# Substitutions in a minibinder against a clostridial C_GCAxxG_C_C protein

The target is a C_GCAxxG_C_C family protein from Clostridia, or possibly one domain of it. The site is mostly helical, spanning E97 to G100, I107 to I110, and a stretch that includes K120, K121, W124, E128 and L129. All structures and outcomes here are model predictions, and experiments might show something different.

Target sequence: MGKHEETQEKALNYFNSGYNCCESVVLAVCDQLGVDKELPLKIATPFGSGMSRNGSNCGALNAAFICMGMVKGRKTNEDSRDDSYLPADKVFGKFKEKYGTSCCYDITGINLRDPEEVAKKKDWMHNELCGPLVKQVTQWVMEEINKK

Starting binder: GEAELKAYLARVVAQLDAATAENDRQIAAADGGNPRLKKQLQRAGVAAFRERVRLEHQLMDSDDKKKYVDKLEQLAKDFEAQVAQLVGDN

This is the structural model for those sequences.
Amino acid sequence: MGKHEETQEKALNYFNSGYNCCESVVLAVCDQLGVDKELPLKIATPFGSGMSRNGSNCGALNAAFICMGMVKGRKTNEDSRDDSYLPADKVFGKFKEKYGTSCCYDITGINLRDPEEVAKKKDWMHNELCGPLVKQVTQWVMEEINKK
Amino acid sequence: GEAELKAYLARVVAQLDAATAENDRQIAAADGGNPRLKKQLQRAGVAAFRERVRLEHQLMDSDDKKKYVDKLEQLAKDFEAQVAQLVGDN
């Protein structure tokens, strides 16, 4: 299994073990990079579930931005923002081209704060939408990280 | 029965996934050489994705499950045909 496919499977495994979509991508990328996961995991938590169940920006896409920050973020305000903005924007663009939106609620149609709807549809959302989404975003992140 | 419907849905999901994979392949093939075709295929893919999500909600919310699996199958056929037509028109 190539490193690319291994990282996608790690992200899906984290997601299937109870991590949210943002945490799952961040953890898998940390594993691939050989970096400590403790702080990145804590940072990632509230960006999952469409940002704390608001149905806002997709948690997997938020994870892509966290990962670009970890690898390419500025050390001081005198460094260029573009080192992280450009690869992050490529992932954002690919996401929009494939799904038409960055918004969790627009993608899933599920109000994550409605317990009846979640109970009824969570397995579908997990297996048919968010799992594939976690894998896809992980792929795009690894492609950008491995450039240069 | 329930088992037959589940098997039917699984086949339709596989068909939708294959149509999406073919559309993605054609987007990649059009990249750099045919920006109009690439854009048309991207729009078709987003539309098919959104309609699939809409129909799957209706499937989950309806007592008439077969009706919406039938609609998902028709979406797969229509999307396949749309991709083929776009590619053929260049």

The binder has 90 residues, so every residue named with a higher number belongs to the target. It engages the site mainly through helix 2, with D24 reaching over from helix 1. Each design is compared with the template, the best design up to that point.

## Helix 2 and the surface around target W124

The first design substitutes H to F at position 57. This histidine hydrogen-bonds to the target's K121 and T108 backbone and packs against G109, I110, K121 and W124. Predicted binding is sharply reduced, and no reliable complex emerges. Phenylalanine keeps a ring but has no hydrogen-bonding atoms in its side chain, which probably matters here.

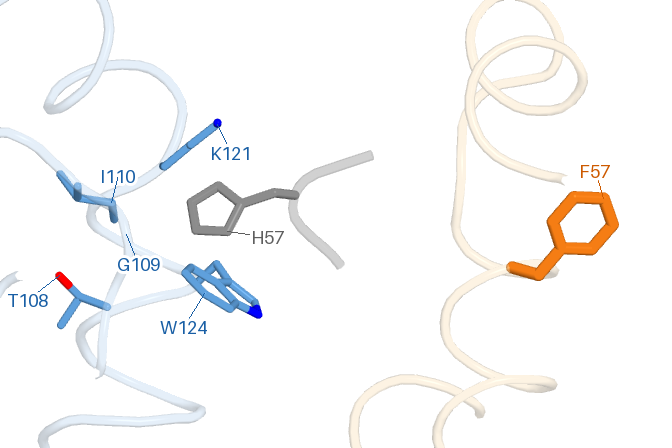
H to F at position 57, overlaid on the template's pose near T108, I110, K121 and W124, with the old side chain gray, the new one orange and target residues blue. Dashes in these pictures mark polar contacts in a single prediction; the discussion ignores those that don't recur across predictions.

The next substitution is V to M at position 53, where valine only grazes target I107, T108, W124 and L129. It is expected to reduce affinity. Methionine does pack against W124 and L129, but a long, flexible chain may suit this space less well than a compact one.

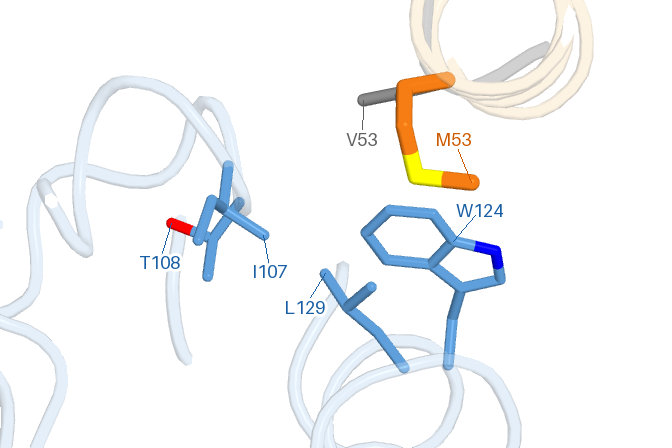
V to M at position 53, with target I107, T108, W124 and L129.

Two substitutions come together, E to D at position 56 and D to Q at position 61. E56 hydrogen-bonds to and packs against target W124, while D61 forms salt bridges with K120 and K121. This design is expected to be a weaker binder. D56 preserves both interactions, whereas neutral Q61 merely rests against K121. The lost salt bridges are the likelier cause, though neither substitution is tested alone.

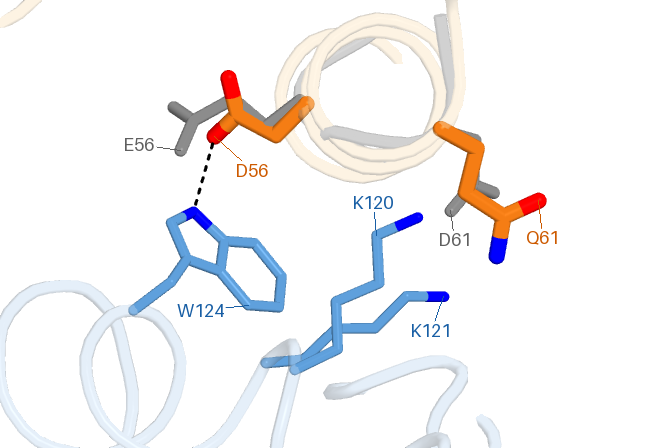
E to D at position 56 and D to Q at position 61, with target K120, K121 and W124.

Another design combines D to E at position 24, Q to T at 42, V to A at 46 and F to Y at 49. D24 pairs with target K98, Q42 hydrogen-bonds to E97, V46 lies against Y99 and G100, and F49 contacts Y99, I107 and L129. The combination is predicted to diminish binding. E24 keeps the salt bridge, but T42 loses the hydrogen bond, A46 hardly reaches the target, and Y49 retains only Y99. Binder V53 gains packing on L129 as H57 loses it on I110. The cost may be spread over several positions.

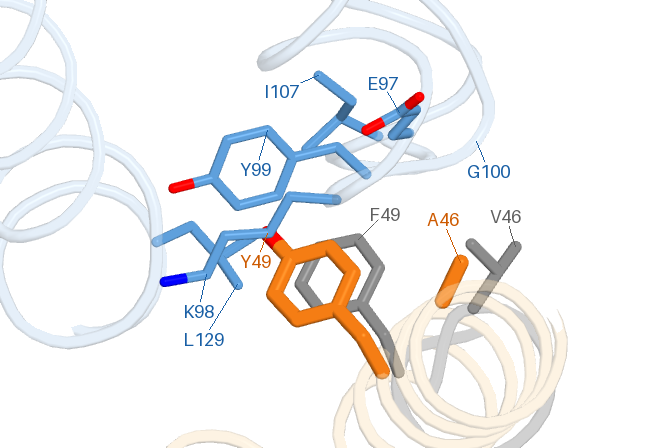
V to A at position 46 and F to Y at position 49, with target E97 to G100, I107 and L129.

E to A at position 56 replaces the glutamate that hydrogen-bonds to and lies against target W124. Predicted binding is improved, and this design becomes the template. Alanine still packs on the tryptophan, so the hydrogen bond appears dispensable. Binder R52 gains a salt bridge with target E128, although binder D17 now also lies near that like charge. Removing an acid from this neighborhood may account for the gain.

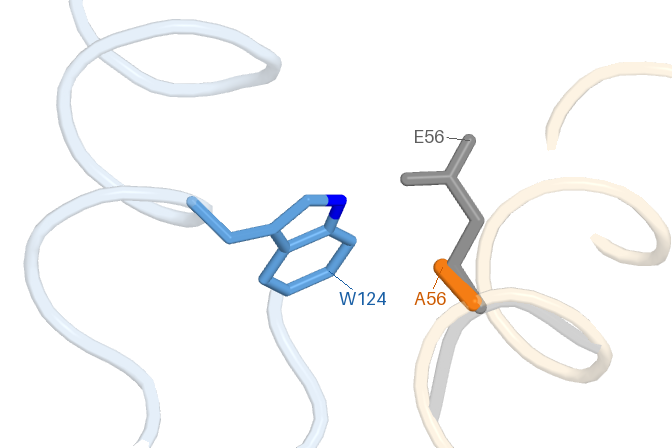
E to A at position 56, with target W124.

## The contacts around target Y99 and E128

R to E at position 50 reverses the charge of a residue that just brushes target Y99 and T101. The substitution is expected to hurt severely, leaving no dependable binding pose. Such light contacts do not explain the result, though the charge itself may matter.

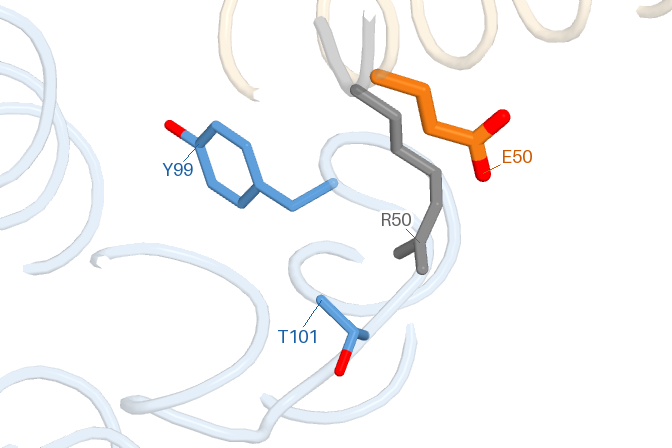
R to E at position 50, with target Y99 and T101.

The following design carries V to A at position 13, F to I at 49, R to H at 50 and D to L at 61. V13 and R50 lightly touch the target at E128 and at Y99 and T101, respectively; F49 packs on Y99, I107 and L129; and D61 pairs with K120 and K121. A much weaker binder is expected, and its placement is uncertain. Losing the charges at 50 and 61 is a plausible reason, but the effects cannot be separated.

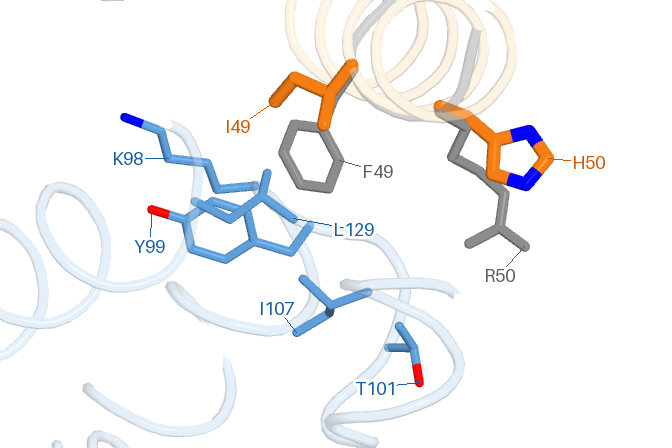
F to I at position 49 and R to H at position 50, overlaid on the template's pose near target Y99, T101, I107 and L129.

D to Y at position 24 accompanies V to W at position 46. D24 forms a salt bridge with target K98, and V46 sits against K98, Y99 and G100. The pair is expected to reduce affinity greatly. Y24 only packs on K98. W46 adds a hydrogen bond to the E97 backbone, but binder Q42 loses its hold on E97, suggesting that the large ring displaces a useful neighbor.

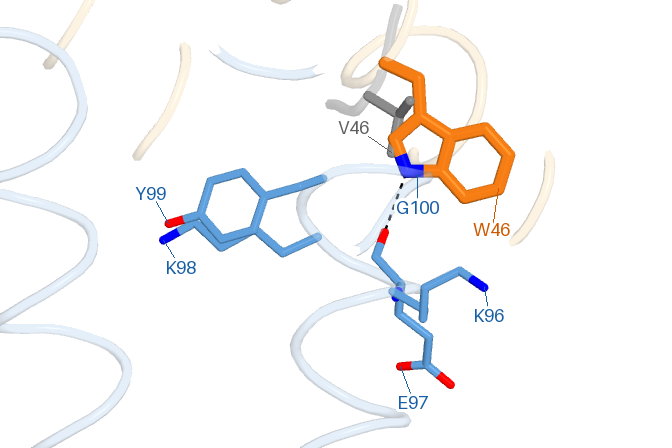
V to W at position 46, with target K96 to G100.

Next come V to R at position 13, D to R at 17, F to I at 49 and A to E at 84. V13 grazes target E128, D17 lies close to it, F49 contacts Y99, I107 and L129, and A84 has no persistent target contact. The set is predicted to boost binding, and all four substitutions enter the template. R13 packs on E128 and R17 forms a salt bridge with it, while R52 switches from a salt bridge to a hydrogen bond with its backbone. I49 packs only on Y99, and E84 stays out of contact. Turning repulsion into attraction at E128 is a likely contributor, although no design isolates it.

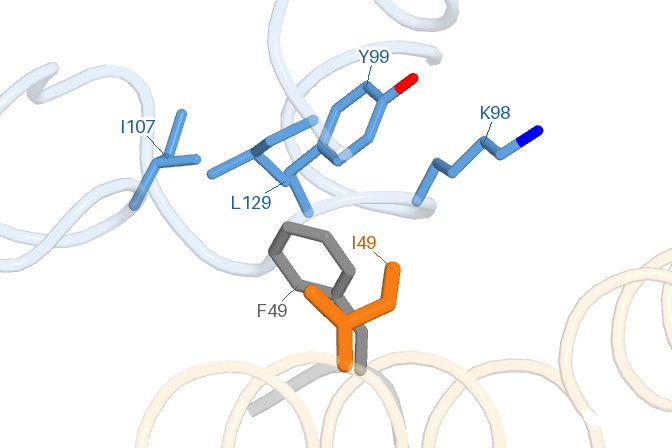
F to I at position 49, with target K98, Y99, I107 and L129.

## The end of helix 2 and the supporting scaffold

One design joins V to W at position 46, A to M at 56, H to Y at 57 and M to E at 60. V46 rests on target Y99 and G100, A56 on W124, and M60 on K121 and W124, while H57 hydrogen-bonds to T108 and K121. Predicted binding is greatly reduced, with no trustworthy pose. Three larger side chains and a new charge beside W124 may together disrupt the fit.

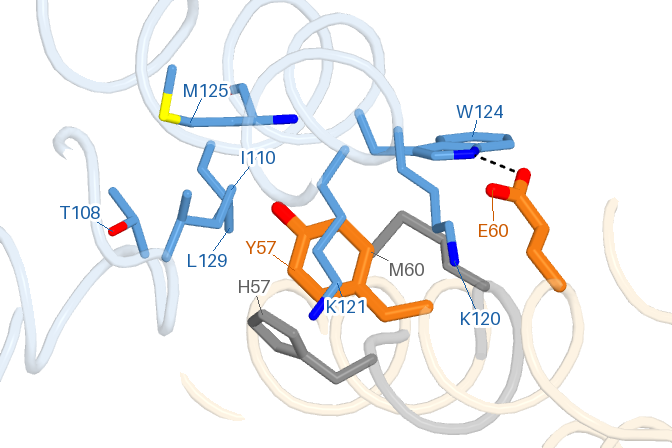
H to Y at position 57 and M to E at position 60, with target residues including T108, I110, K121 and W124.

L to I at position 86 alters a helix 3 residue that makes no lasting contact with the target. It is expected to hurt badly, and the complex is no longer reliably modelled. The contacts offer no explanation; β-branched isoleucine might disturb the binder's own helix packing.

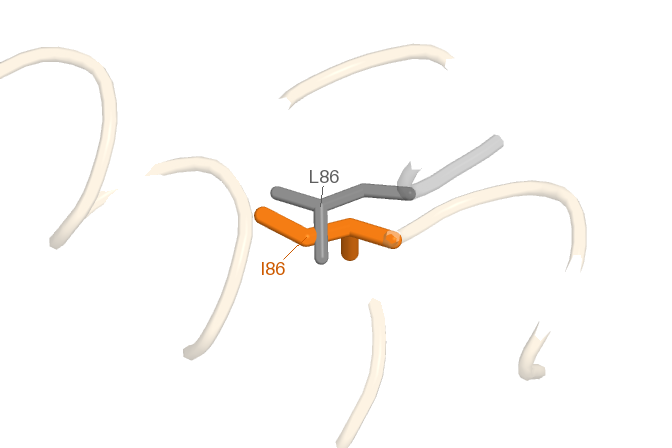
L to I at position 86, overlaid on the template's pose, with no target residue close enough to draw.

H to S at position 57 replaces the ring that hydrogen-bonds to target T108 and K121 and packs on G109, I110 and W124. This is predicted to diminish binding sharply, and no convincing pose remains. Serine is polar but probably too short to span these partners. Together with the phenylalanine result, this suggests that both size and hydrogen bonding matter.

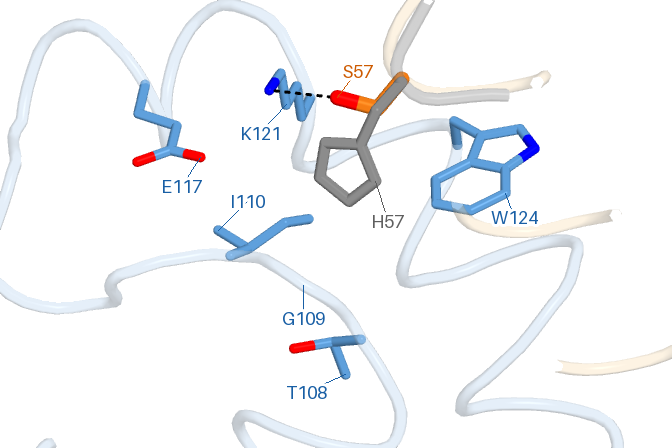
H to S at position 57, with target T108 to I110, E117, K121 and W124.

V to M at position 46 is combined with H to N at 57, M to V at 60 and D to K at 61. The original residues contact the target at Y99 and G100, T108 to I110, K121 and W124, and K120 and K121, respectively. The design is expected to be a far weaker binder and has no well-defined pose. It gives up the histidine and puts a positive charge where two target lysines lie, either of which could be costly.

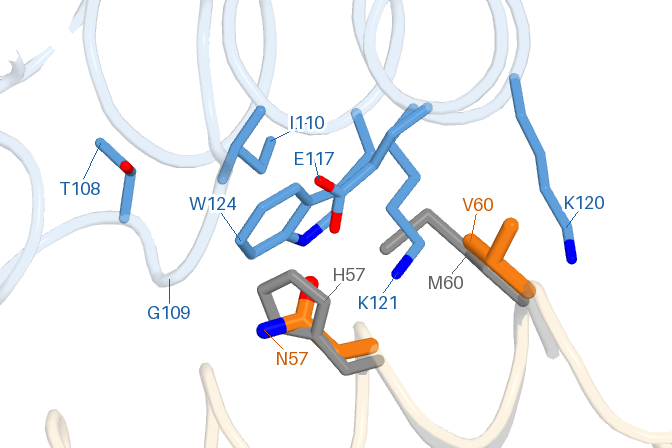
H to N at position 57 and M to V at position 60, overlaid on the template's pose near target T108, I110, K120, K121 and W124.

V to Q at position 46 and H to Y at position 57 change the residue lying on target Y99 and G100 and the one linking T108 with K121. A large drop in affinity is expected. Q46 hydrogen-bonds to the E97 backbone but loses Y99. Y57 keeps the packing and the T108 hydrogen bond but not the one to K121. Binder D61 also loses K121, and V53 loses L129, so the longer ring may shift the helix, though Q46 could share the blame.

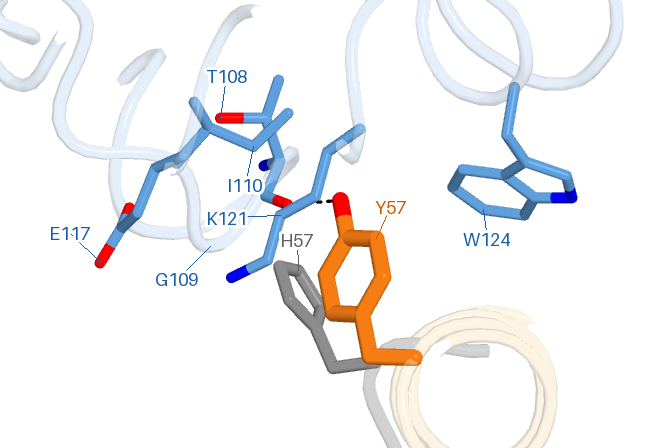
H to Y at position 57, with target T108 to I110, E117, K121 and W124.

D to N at position 61 neutralizes the partner of target K120 and K121. Predicted binding is reduced. Asparagine makes a hydrogen bond to K120 in place of the salt bridges. Because its shape is nearly that of aspartate, the result points to the value of the negative charge.

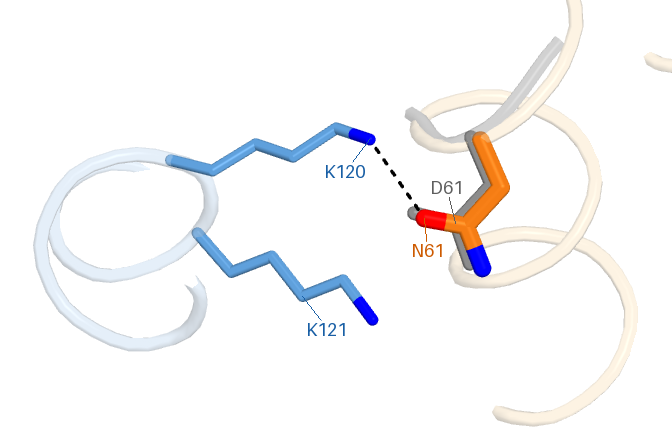
D to N at position 61, with target K120 and K121.

## The middle of helix 2 and neighboring helix 1

A further design has Q to R at position 42, R to L at 52, V to Y at 53 and M to K at 60. Q42 hydrogen-bonds to target E97 and R52 to the E128 backbone; V53 now packs on W124 and L129, and M60 on K121 and W124. The changes are expected to hurt greatly, and the binder cannot be placed with confidence. Crowding at 53, a lysine beside K121 and the removal of R52 are all possible causes.

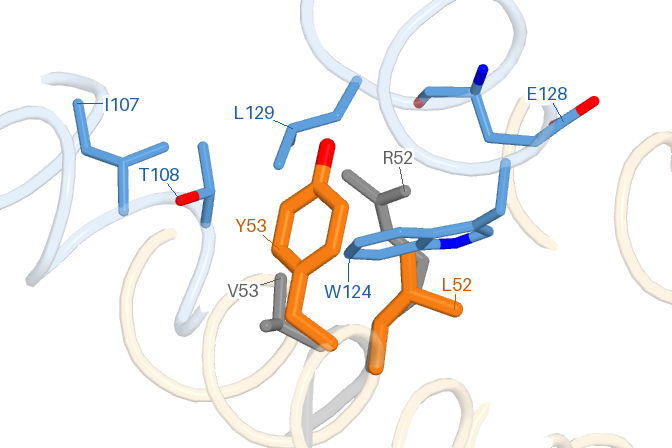
R to L at position 52 and V to Y at position 53, overlaid on the template's pose near target I107, T108, W124, E128 and L129.

R to N at position 13 is paired with R to N at position 50. R13 lies against target E128, and in this template R50 hydrogen-bonds to the G100 backbone. The pair is predicted to diminish binding substantially. N13 still packs on E128, N50 has no stable contact, and R52 returns from its backbone hydrogen bond to a salt bridge with E128. Losing two positive charges may matter more than these modest contact changes.

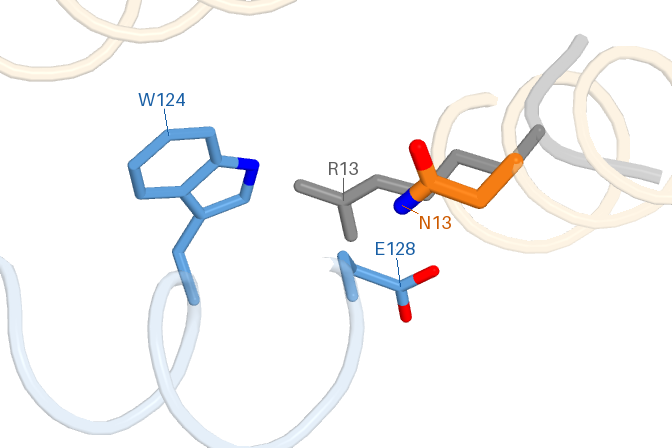
R to N at position 13, with target W124 and E128.

T to E at position 20 comes with R to K at position 50. T20 has no regular target contact, while R50 hydrogen-bonds to the backbone of target G100. The pair is expected to enhance affinity and is carried forward. E20 remains out of contact, K50 only skims Y99, and binder V46 regains packing on K98. The contacts do not clearly explain the gain, but the G100 hydrogen bond seems unnecessary. Unlike E, H and N, lysine keeps a full positive charge at 50.

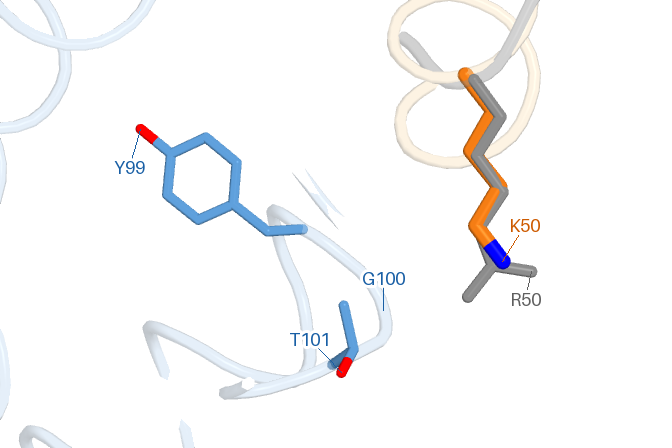
R to K at position 50, with target Y99, G100 and T101.

## The overall interface

This last template is the best design. It carries E to A at position 56, V to R at 13, D to R at 17, F to I at 49, A to E at 84, T to E at 20 and R to K at 50. Its interface is modelled with confidence, and it is expected to be a much stronger binder than the start.

Final binder: GEAELKAYLARVRAQLRAAEAENDRQIAAADGGNPRLKKQLQRAGVAAIKERVRLAHQLMDSDDKKKYVDKLEQLAKDFEAQVEQLVGDN

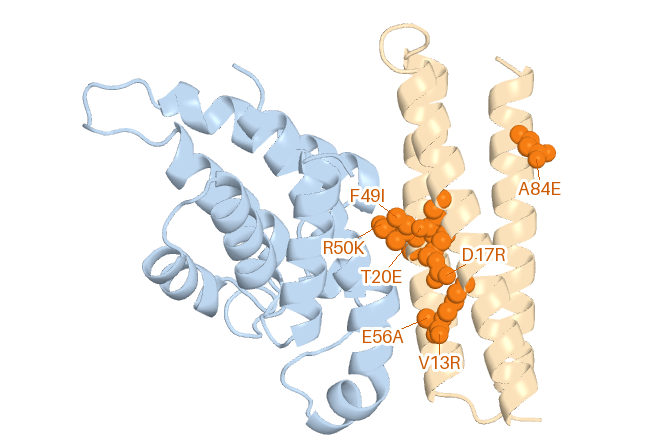
The final complex, with the target pale blue, the binder pale orange and side chains that differ from the start as orange spheres.

The predictions favor a binder with histidine at position 57, linking the target's T108 backbone to K121, and aspartate at 61, facing K120 and K121. Around target W124 and L129 they favor compact V53 and A56, alongside M60. Positive residues at 13, 17 and 52 appear to suit target E128, and a positive charge also seems preferred at 50. At the other end, the favored design keeps D24 against target K98, Q42 against E97, and aliphatic V46 and I49 on Y99, although these were changed only in groups.

The predictions argue against replacing H57, neutralizing D61, placing acids near target E128, or enlarging positions 46 and 53. Even a conservative change away from the interface, as at binder L86, can carry a large predicted cost.